# Exploring an antibody interface with a HicB-like antitoxin

The target is a bacterial HicB-like antitoxin domain protein: MSSLQTTLFNYTVIFEPELDGGYHVFCPMLQGCHSQGDSFEEALANITEAMELYLDSLLADEEPIPE

The starting binder is an antibody Fv: VH: QVQLQQSGPRLVRPSQTLSLTCAISGDSISSSSYYWSWIRQSPSRGLEWLGRTFVGYPESNDYAVSVKSRITVNPDTSRNQFTLQLNSVTPEDTALYYCARGPVWKPRSKPQGFEYWGQGTLVTVSS VL: QSALTQPASVSGSPGQSITISCTGTSSDIGRGNYVNWYQQHPDKAPKVLLYEVSKRPSGVSSRFSGSKSGNTASLTISGLQAEDQADYHCSSLKSVTHWVFGGGTKLTVL

Co-folded model of the target and the binder:
Amino acid sequence: MSSLQTTLFNYTVIFEPELDGGYHVFCPMLQGCHSQGDSFEEALANITEAMELYLDSLLADEEPIPE
Amino acid sequence: QVQLQQSGPRLVRPSQTLSLTCAISGDSISSSSYYWSWIRQSPSRGLEWLGRTFVGYPESNDYAVSVKSRITVNPDTSRNQFTLQLNSVTPEDTALYYCARGPVWKPRSKPQGFEYWGQGTLVTVSS
Amino acid sequence: QSALTQPASVSGSPGQSITISCTGTSSDIGRGNYVNWYQQHPDKAPKVLLYEVSKRPSGVSSRFSGSKSGNTASLTISGLQAEDQADYHCSSLKSVTHWVFGGGTKLTVL
């Protein structure tokens, strides 16, 4: 019998304030996964979308998920 | 105004390394908004994204699977430029090479794809 | 062996409409709305014609429209004009940092 395991991943996200009031945001465990936002809430939403897209592409290509 | 100015040899022998430089003016290579890419064009394959560097924090590179074993993109923050090195070239690497600026995911400046390109360098790989 | 498949050439007469297809997979075009089209005239770098499937940058005529269904994106040019004669390239985001392109389509206006 084979089964699929679901693994929960907890990724740290780092917000860096920019001089003009917005944020640069990235996920260190997902190399190259960056975004921005005019507010903390927008930056959080945008990096969440980027992380989902990044992870979906790894799964589609059957590549390892970083842990 | 953002400009990308390319330089490098136009003739390279098979098995050698193809090297090109892209100098950036009107923007910083360390911008948190952009990836800095190399794209080539040939009649047989059209446009082909080769790879990119990100020089903000943290630094990272990504490359197309087709060239991943042979390619390096190196930033030079002190000169505000980045280079392409493609090792072990064959005549199949003959192409018009472009550098280009592409955005991170949903950047605040909201660019619409690869909006700035270098002038192009036709590189011929032959004996 | 481009990542995305486009017809090598298409042609049309002034005033007609033409459509250029761009077919990929569920891992690129089929994943989301991250398809761009580039127009390239001879001896020039490509320029953004459409982004996010159907959005036009400022200065791009409304004669250019885009759509997507499943793994195929389409560029439609209505009211074809002589200056539309160019190469057309599709591209799709494959991952957040990685783009793939079609092989390009040469449009001839007869």

The site combines target strands, bearing H24, F26 and H34 to G37, with a helix bearing E49, A50, L53 and Y54. Acidic residues such as E18 and D38 lie alongside. Initially, CDR-H1 and CDR-H2 meet the strands, VL meets the helix, and CDR-H3 spans both.

Binder residues are marked VH or VL and numbered sequentially along each chain; unmarked residues are the target's. Each design modifies the best so far, called the reference. All structures and outcomes are model predictions, so experiments might show something different.

## 1. VH positions 54 and 105

Changing VH F to L at position 54 and W to G at position 105 leaves the ranking about level, and the start remains the reference. Leucine only grazes H34, while glycine gives up tryptophan's contacts with E49, A50 and L53. New hydrogen bonds elsewhere, including VH Y57 to E16, may compensate.

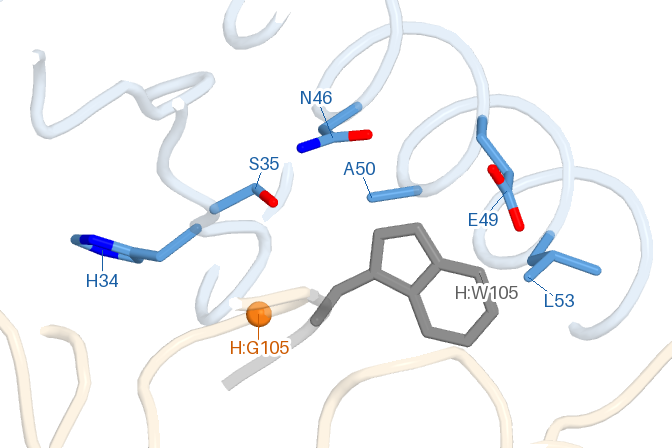
VH W to G at position 105 near target S35, E49, A50 and L53, with the old side chain gray, the new orange and target residues blue. Only one of the repeated predictions is pictured each time, with dashes for its possible hydrogen bonds; the text counts only contacts that most of the models share.

## 2. VH positions 54 and 107, VL position 96

This design combines VH F to H at position 54, VH P to S at position 107 and VL V to M at position 96. It ranks worse and is set aside. Histidine makes less contact with H34 than phenylalanine does, and methionine keeps the helix contacts but loses C33. No single change can be blamed.

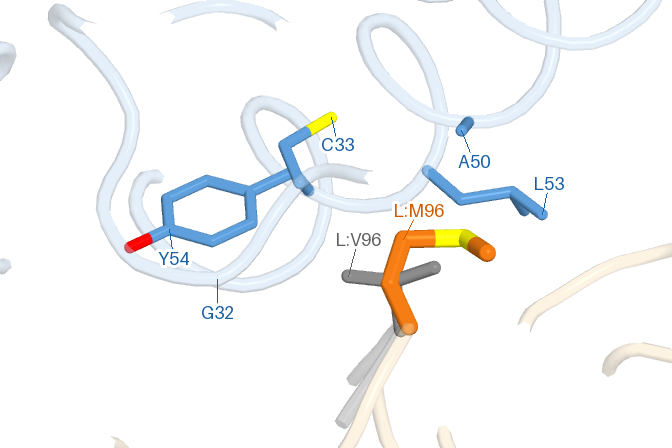
VL V to M at position 96, with target C33, A50, L53 and Y54.

## 3. VH position 32, VL position 33

With VH S to Y at position 32 and VL N to H at position 33, the design outperforms the start in silico and becomes the reference. Tyrosine still lies against H24 but trades serine's hydrogen bonds to E18 and Q36 for a backbone bond to Q36. Histidine brushes E49, where asparagine has no stable contact. VH W105 also gains a backbone pairing with Q36, so the benefit may be indirect.

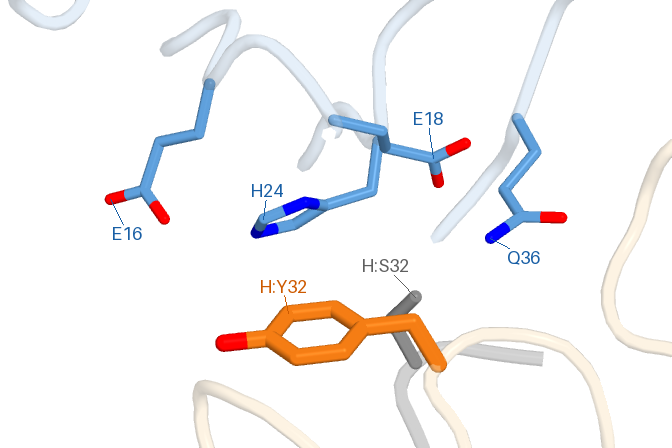
VH S to Y at position 32, with target E18, H24 and Q36.

## 4. VH position 58

Changing VH P to V at position 58 is predicted to weaken binding, so proline stays. Valine retains F26 but loses H34, and neighboring VH Y57 comes off F26. Proline's rigid ring may hold the loop in a shape that fits the strands.

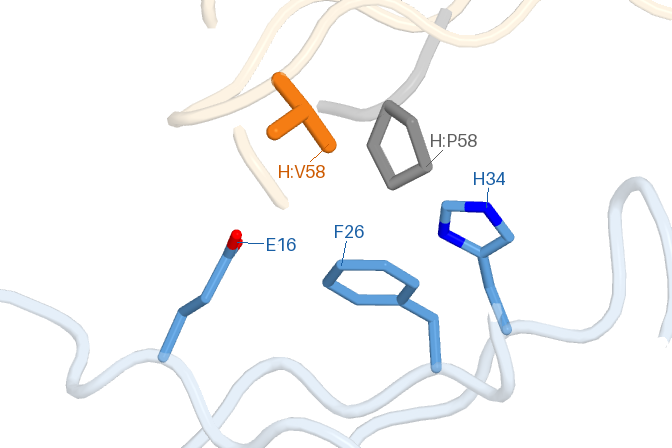
VH P to V at position 58, with target F26 and H34.

## 5. VH position 57

VH Y to L at position 57 ranks far worse and is dropped. Tyrosine rests against F26, whereas leucine makes only a backbone hydrogen bond to H24. A branched hydrophobic side chain apparently cannot replace the aromatic ring here.

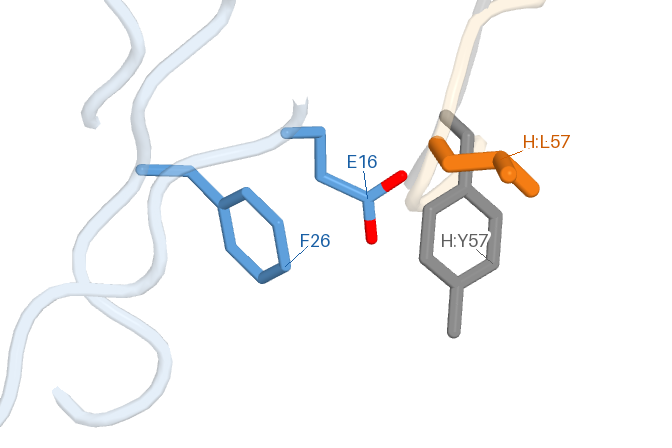
VH Y to L at position 57, with target E16 and F26.

## 6. VH position 57

VH Y to E at position 57 underperforms in silico, leaving the reference unchanged. The F26 contact again gives way to a backbone bond to H24, and glutamate puts negative charge near E16. Repulsion may contribute, but uncharged leucine fares worse still, so losing the ring is the likelier shared cause.

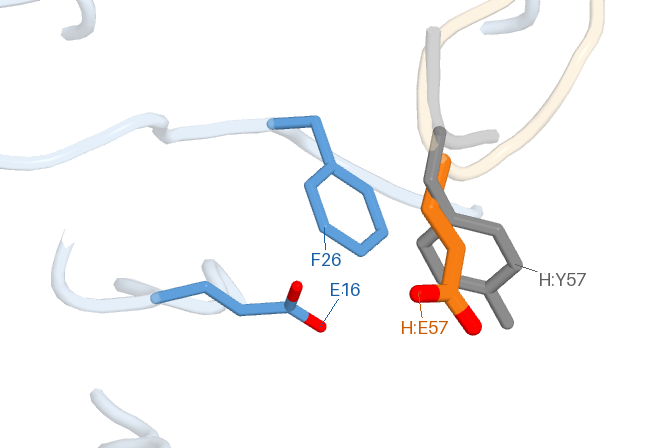
VH Y to E at position 57, with target E16 and F26.

## 7. VH position 107

Changing VH P to Y at position 107 makes binding far less likely, by the model, and proline is kept. Proline only skims N46 and E49. Tyrosine presses against E49, but VH W105 loses its hydrogen bond to the N46 backbone. Added bulk or lost rigidity may disturb CDR-H3.

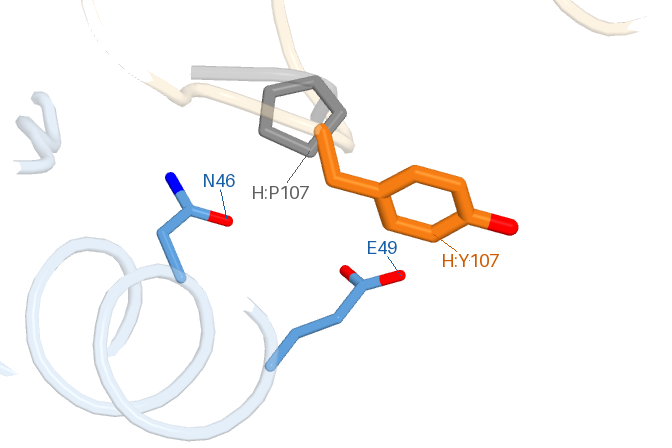
VH P to Y at position 107, with target N46 and E49.

## 8. VH positions 32 and 106, VL position 96

The changes are VH Y to G at position 32, VH K to T at position 106 and VL V to A at position 96. The design ranks far worse and is discarded. In the reference, tyrosine meets H24, lysine forms a salt bridge with D38, and valine touches A50 and L53. Shrinking them all plausibly removes too much support, but the model cannot place this binder reliably, so its contacts are unknown.

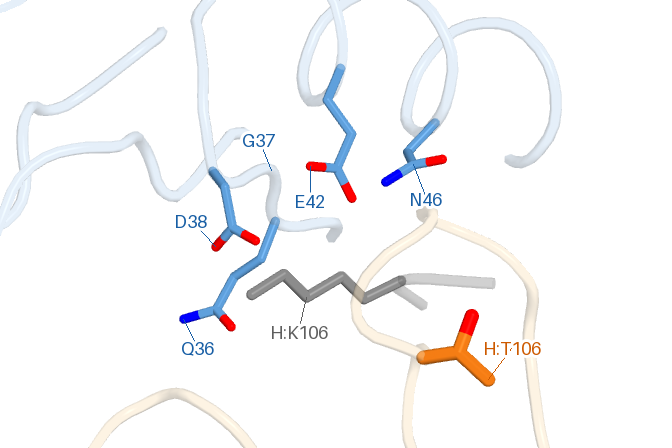
VH K to T at position 106, overlaid on the reference pose, with target Q36, G37 and D38.

## 9. VL positions 34 and 93

Changing VL Y to N at position 34 and L to I at position 93 leaves predicted binding much the same, so the reference stands. Tyrosine's hydrogen bond to E49 disappears, as does leucine's faint contact with L53. VH W105 picks up a hydrogen bond to E49, which may offset the loss.

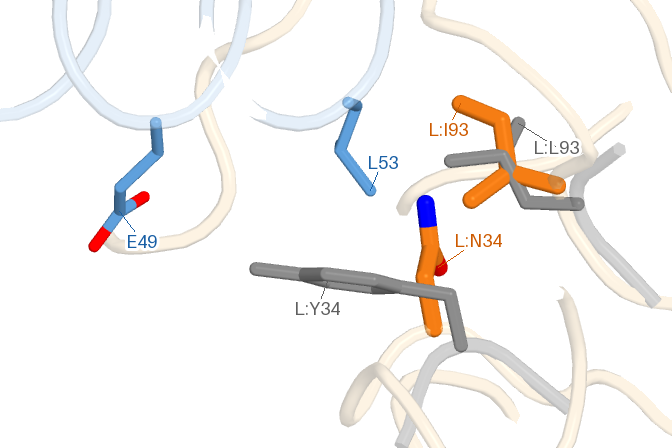
VL Y to N at position 34 and L to I at position 93, with target E49 and L53.

## 10. VH position 109

With VH S to L at position 109, the design is predicted to bind more weakly and is not kept. Serine's hydroxyl can hydrogen-bond to E42; leucine's side chain cannot, and finds no lasting partner. This acidic spot appears to suit a small polar residue.

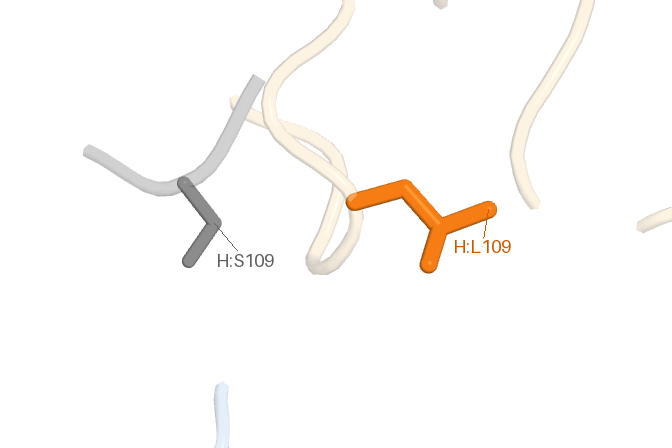
VH S to L at position 109, with the old binder overlaid on the new pose and no target residue near enough to draw.

## 11. VH positions 57 and 106

Together, VH Y to T at position 57 and K to H at position 106 underperform heavily in silico, and neither is retained. Threonine loses F26, like the earlier replacements. Histidine, shorter than lysine and mostly neutral, keeps Q36 but loses G37 and the D38 salt bridge. Either change could contribute.

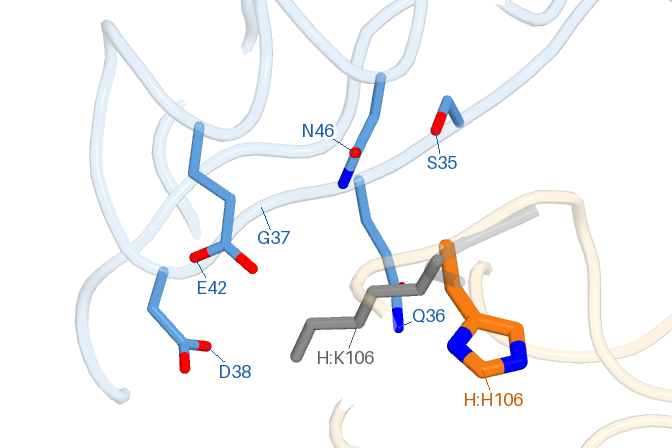
VH K to H at position 106, with target Q36, G37 and D38.

## 12. VH position 105

VH W to F at position 105 is predicted to bind more tightly and becomes the reference. Phenylalanine preserves the backbone hydrogen bond to S35 and the packing against E49, A50 and L53, while giving up N46 and the Q36 backbone pairing. Elsewhere, VH Y35 gains H34. Tryptophan's extra contacts seem dispensable, consistent with design 1, and the smaller ring may fit more comfortably between strand and helix.

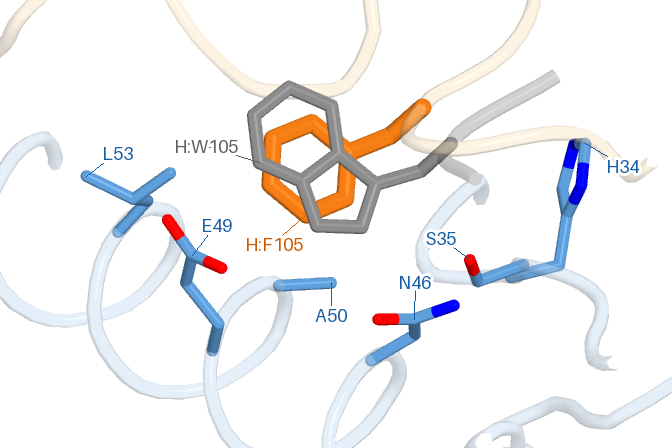
VH W to F at position 105, with target S35, N46, E49, A50 and L53.

## 13. VH positions 32, 54 and 106

Here VH takes Y to S at position 32, F to L at position 54 and K to R at position 106. The ranking hardly moves, and the reference holds. Serine restores hydrogen bonds to E18 and Q36, leucine keeps the H34 contact, and arginine pairs with D38 and E42, whereas lysine in this reference pairs with E49. VH Y35 loses H34, so gains and losses may cancel.

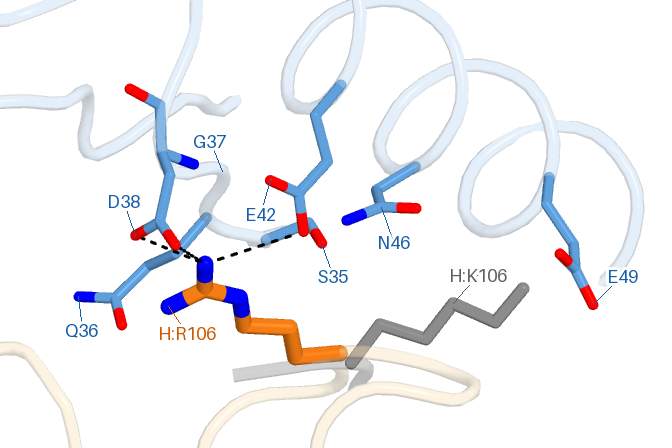
VH K to R at position 106, with target D38, E42 and E49.

## 14. VH position 56

By the model, VH G to S at position 56 is less likely to bind, so glycine remains. Neither residue touches the target consistently, and direct contacts do not explain the result. Glycine may permit a loop conformation that serine strains.

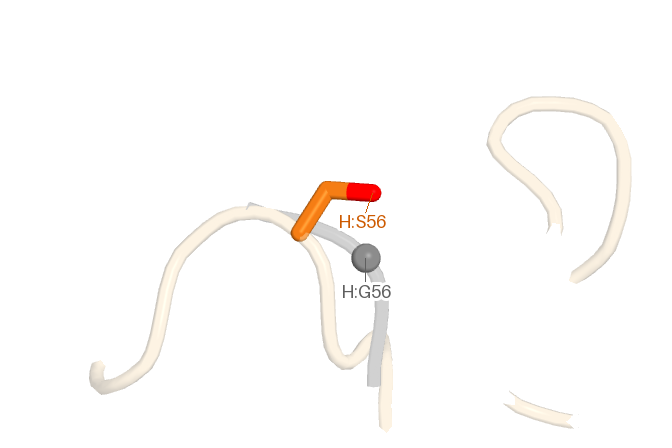
VH G to S at position 56, with no target residue near enough to draw.

## 15. VH positions 32 and 54, VL position 97

This design joins VH Y to S at position 32, VH F to L at position 54 and VL T to V at position 97. It ranks better and becomes the reference. Serine replaces tyrosine's packing with hydrogen bonds to E18, H24 and Q36, and leucine maintains contact with H34. Valine, shaped like threonine but nonpolar, keeps G32 and adds Y54. Design 13 shares both VH changes without a gain, which points toward valine, although its arginine prevents a clean comparison.

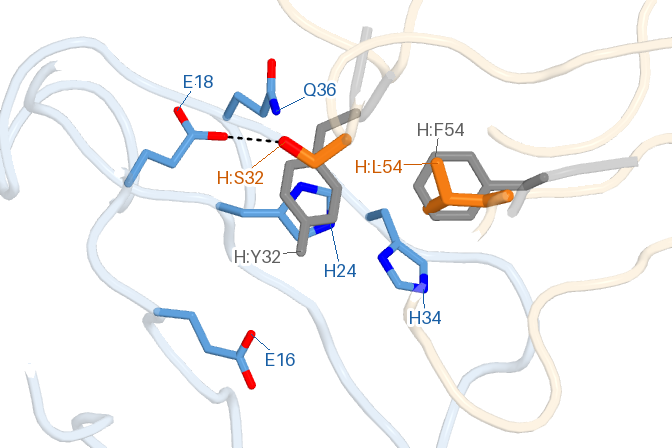
VH Y to S at position 32 and F to L at position 54, with target E18, H24, H34 and Q36.

## The resulting antibody

Design 15 is the overall best, ranking far better than the start with a confidently predicted interface. It carries VH L54, VH F105, VL H33 and VL V97, while VH position 32 is back to serine.

Its sequence is: VH: QVQLQQSGPRLVRPSQTLSLTCAISGDSISSSSYYWSWIRQSPSRGLEWLGRTLVGYPESNDYAVSVKSRITVNPDTSRNQFTLQLNSVTPEDTALYYCARGPVFKPRSKPQGFEYWGQGTLVTVSS VL: QSALTQPASVSGSPGQSITISCTGTSSDIGRGHYVNWYQQHPDKAPKVLLYEVSKRPSGVSSRFSGSKSGNTASLTISGLQAEDQADYHCSSLKSVVHWVFGGGTKLTVL

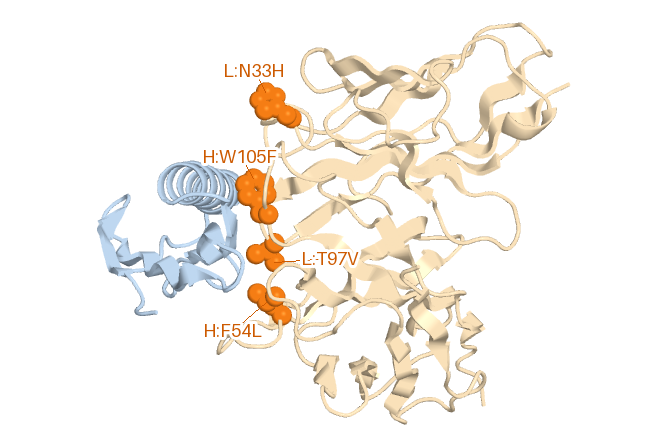
The final complex, with the target pale blue, the binder pale orange and side chains that differ from the start as orange spheres.

## What this target wants

Along the strands, the predictions favor an aromatic ring at VH 57 against F26, with backbone hydrogen bonds from CDR-H1 and CDR-H3 around S35 and Q36. At the helix, they favor phenylalanine over tryptophan at VH 105, beside A50 and L53. Valines at VL 96 and 97 appear to suit the patch around Y54, though neither is tested alone. The acidic surface seems best met by a positive side chain at VH 106 and a small hydrogen-bond donor at VH 109.

VH 32 accommodates serine or tyrosine, and VH 54 phenylalanine or leucine. The predictions argue against losing the ring at VH 57, placing leucine at VH 109, shrinking VH 32, VH 106 and VL 96 together, or replacing VH G56, VH P58 or VH P107, which probably shape the loops.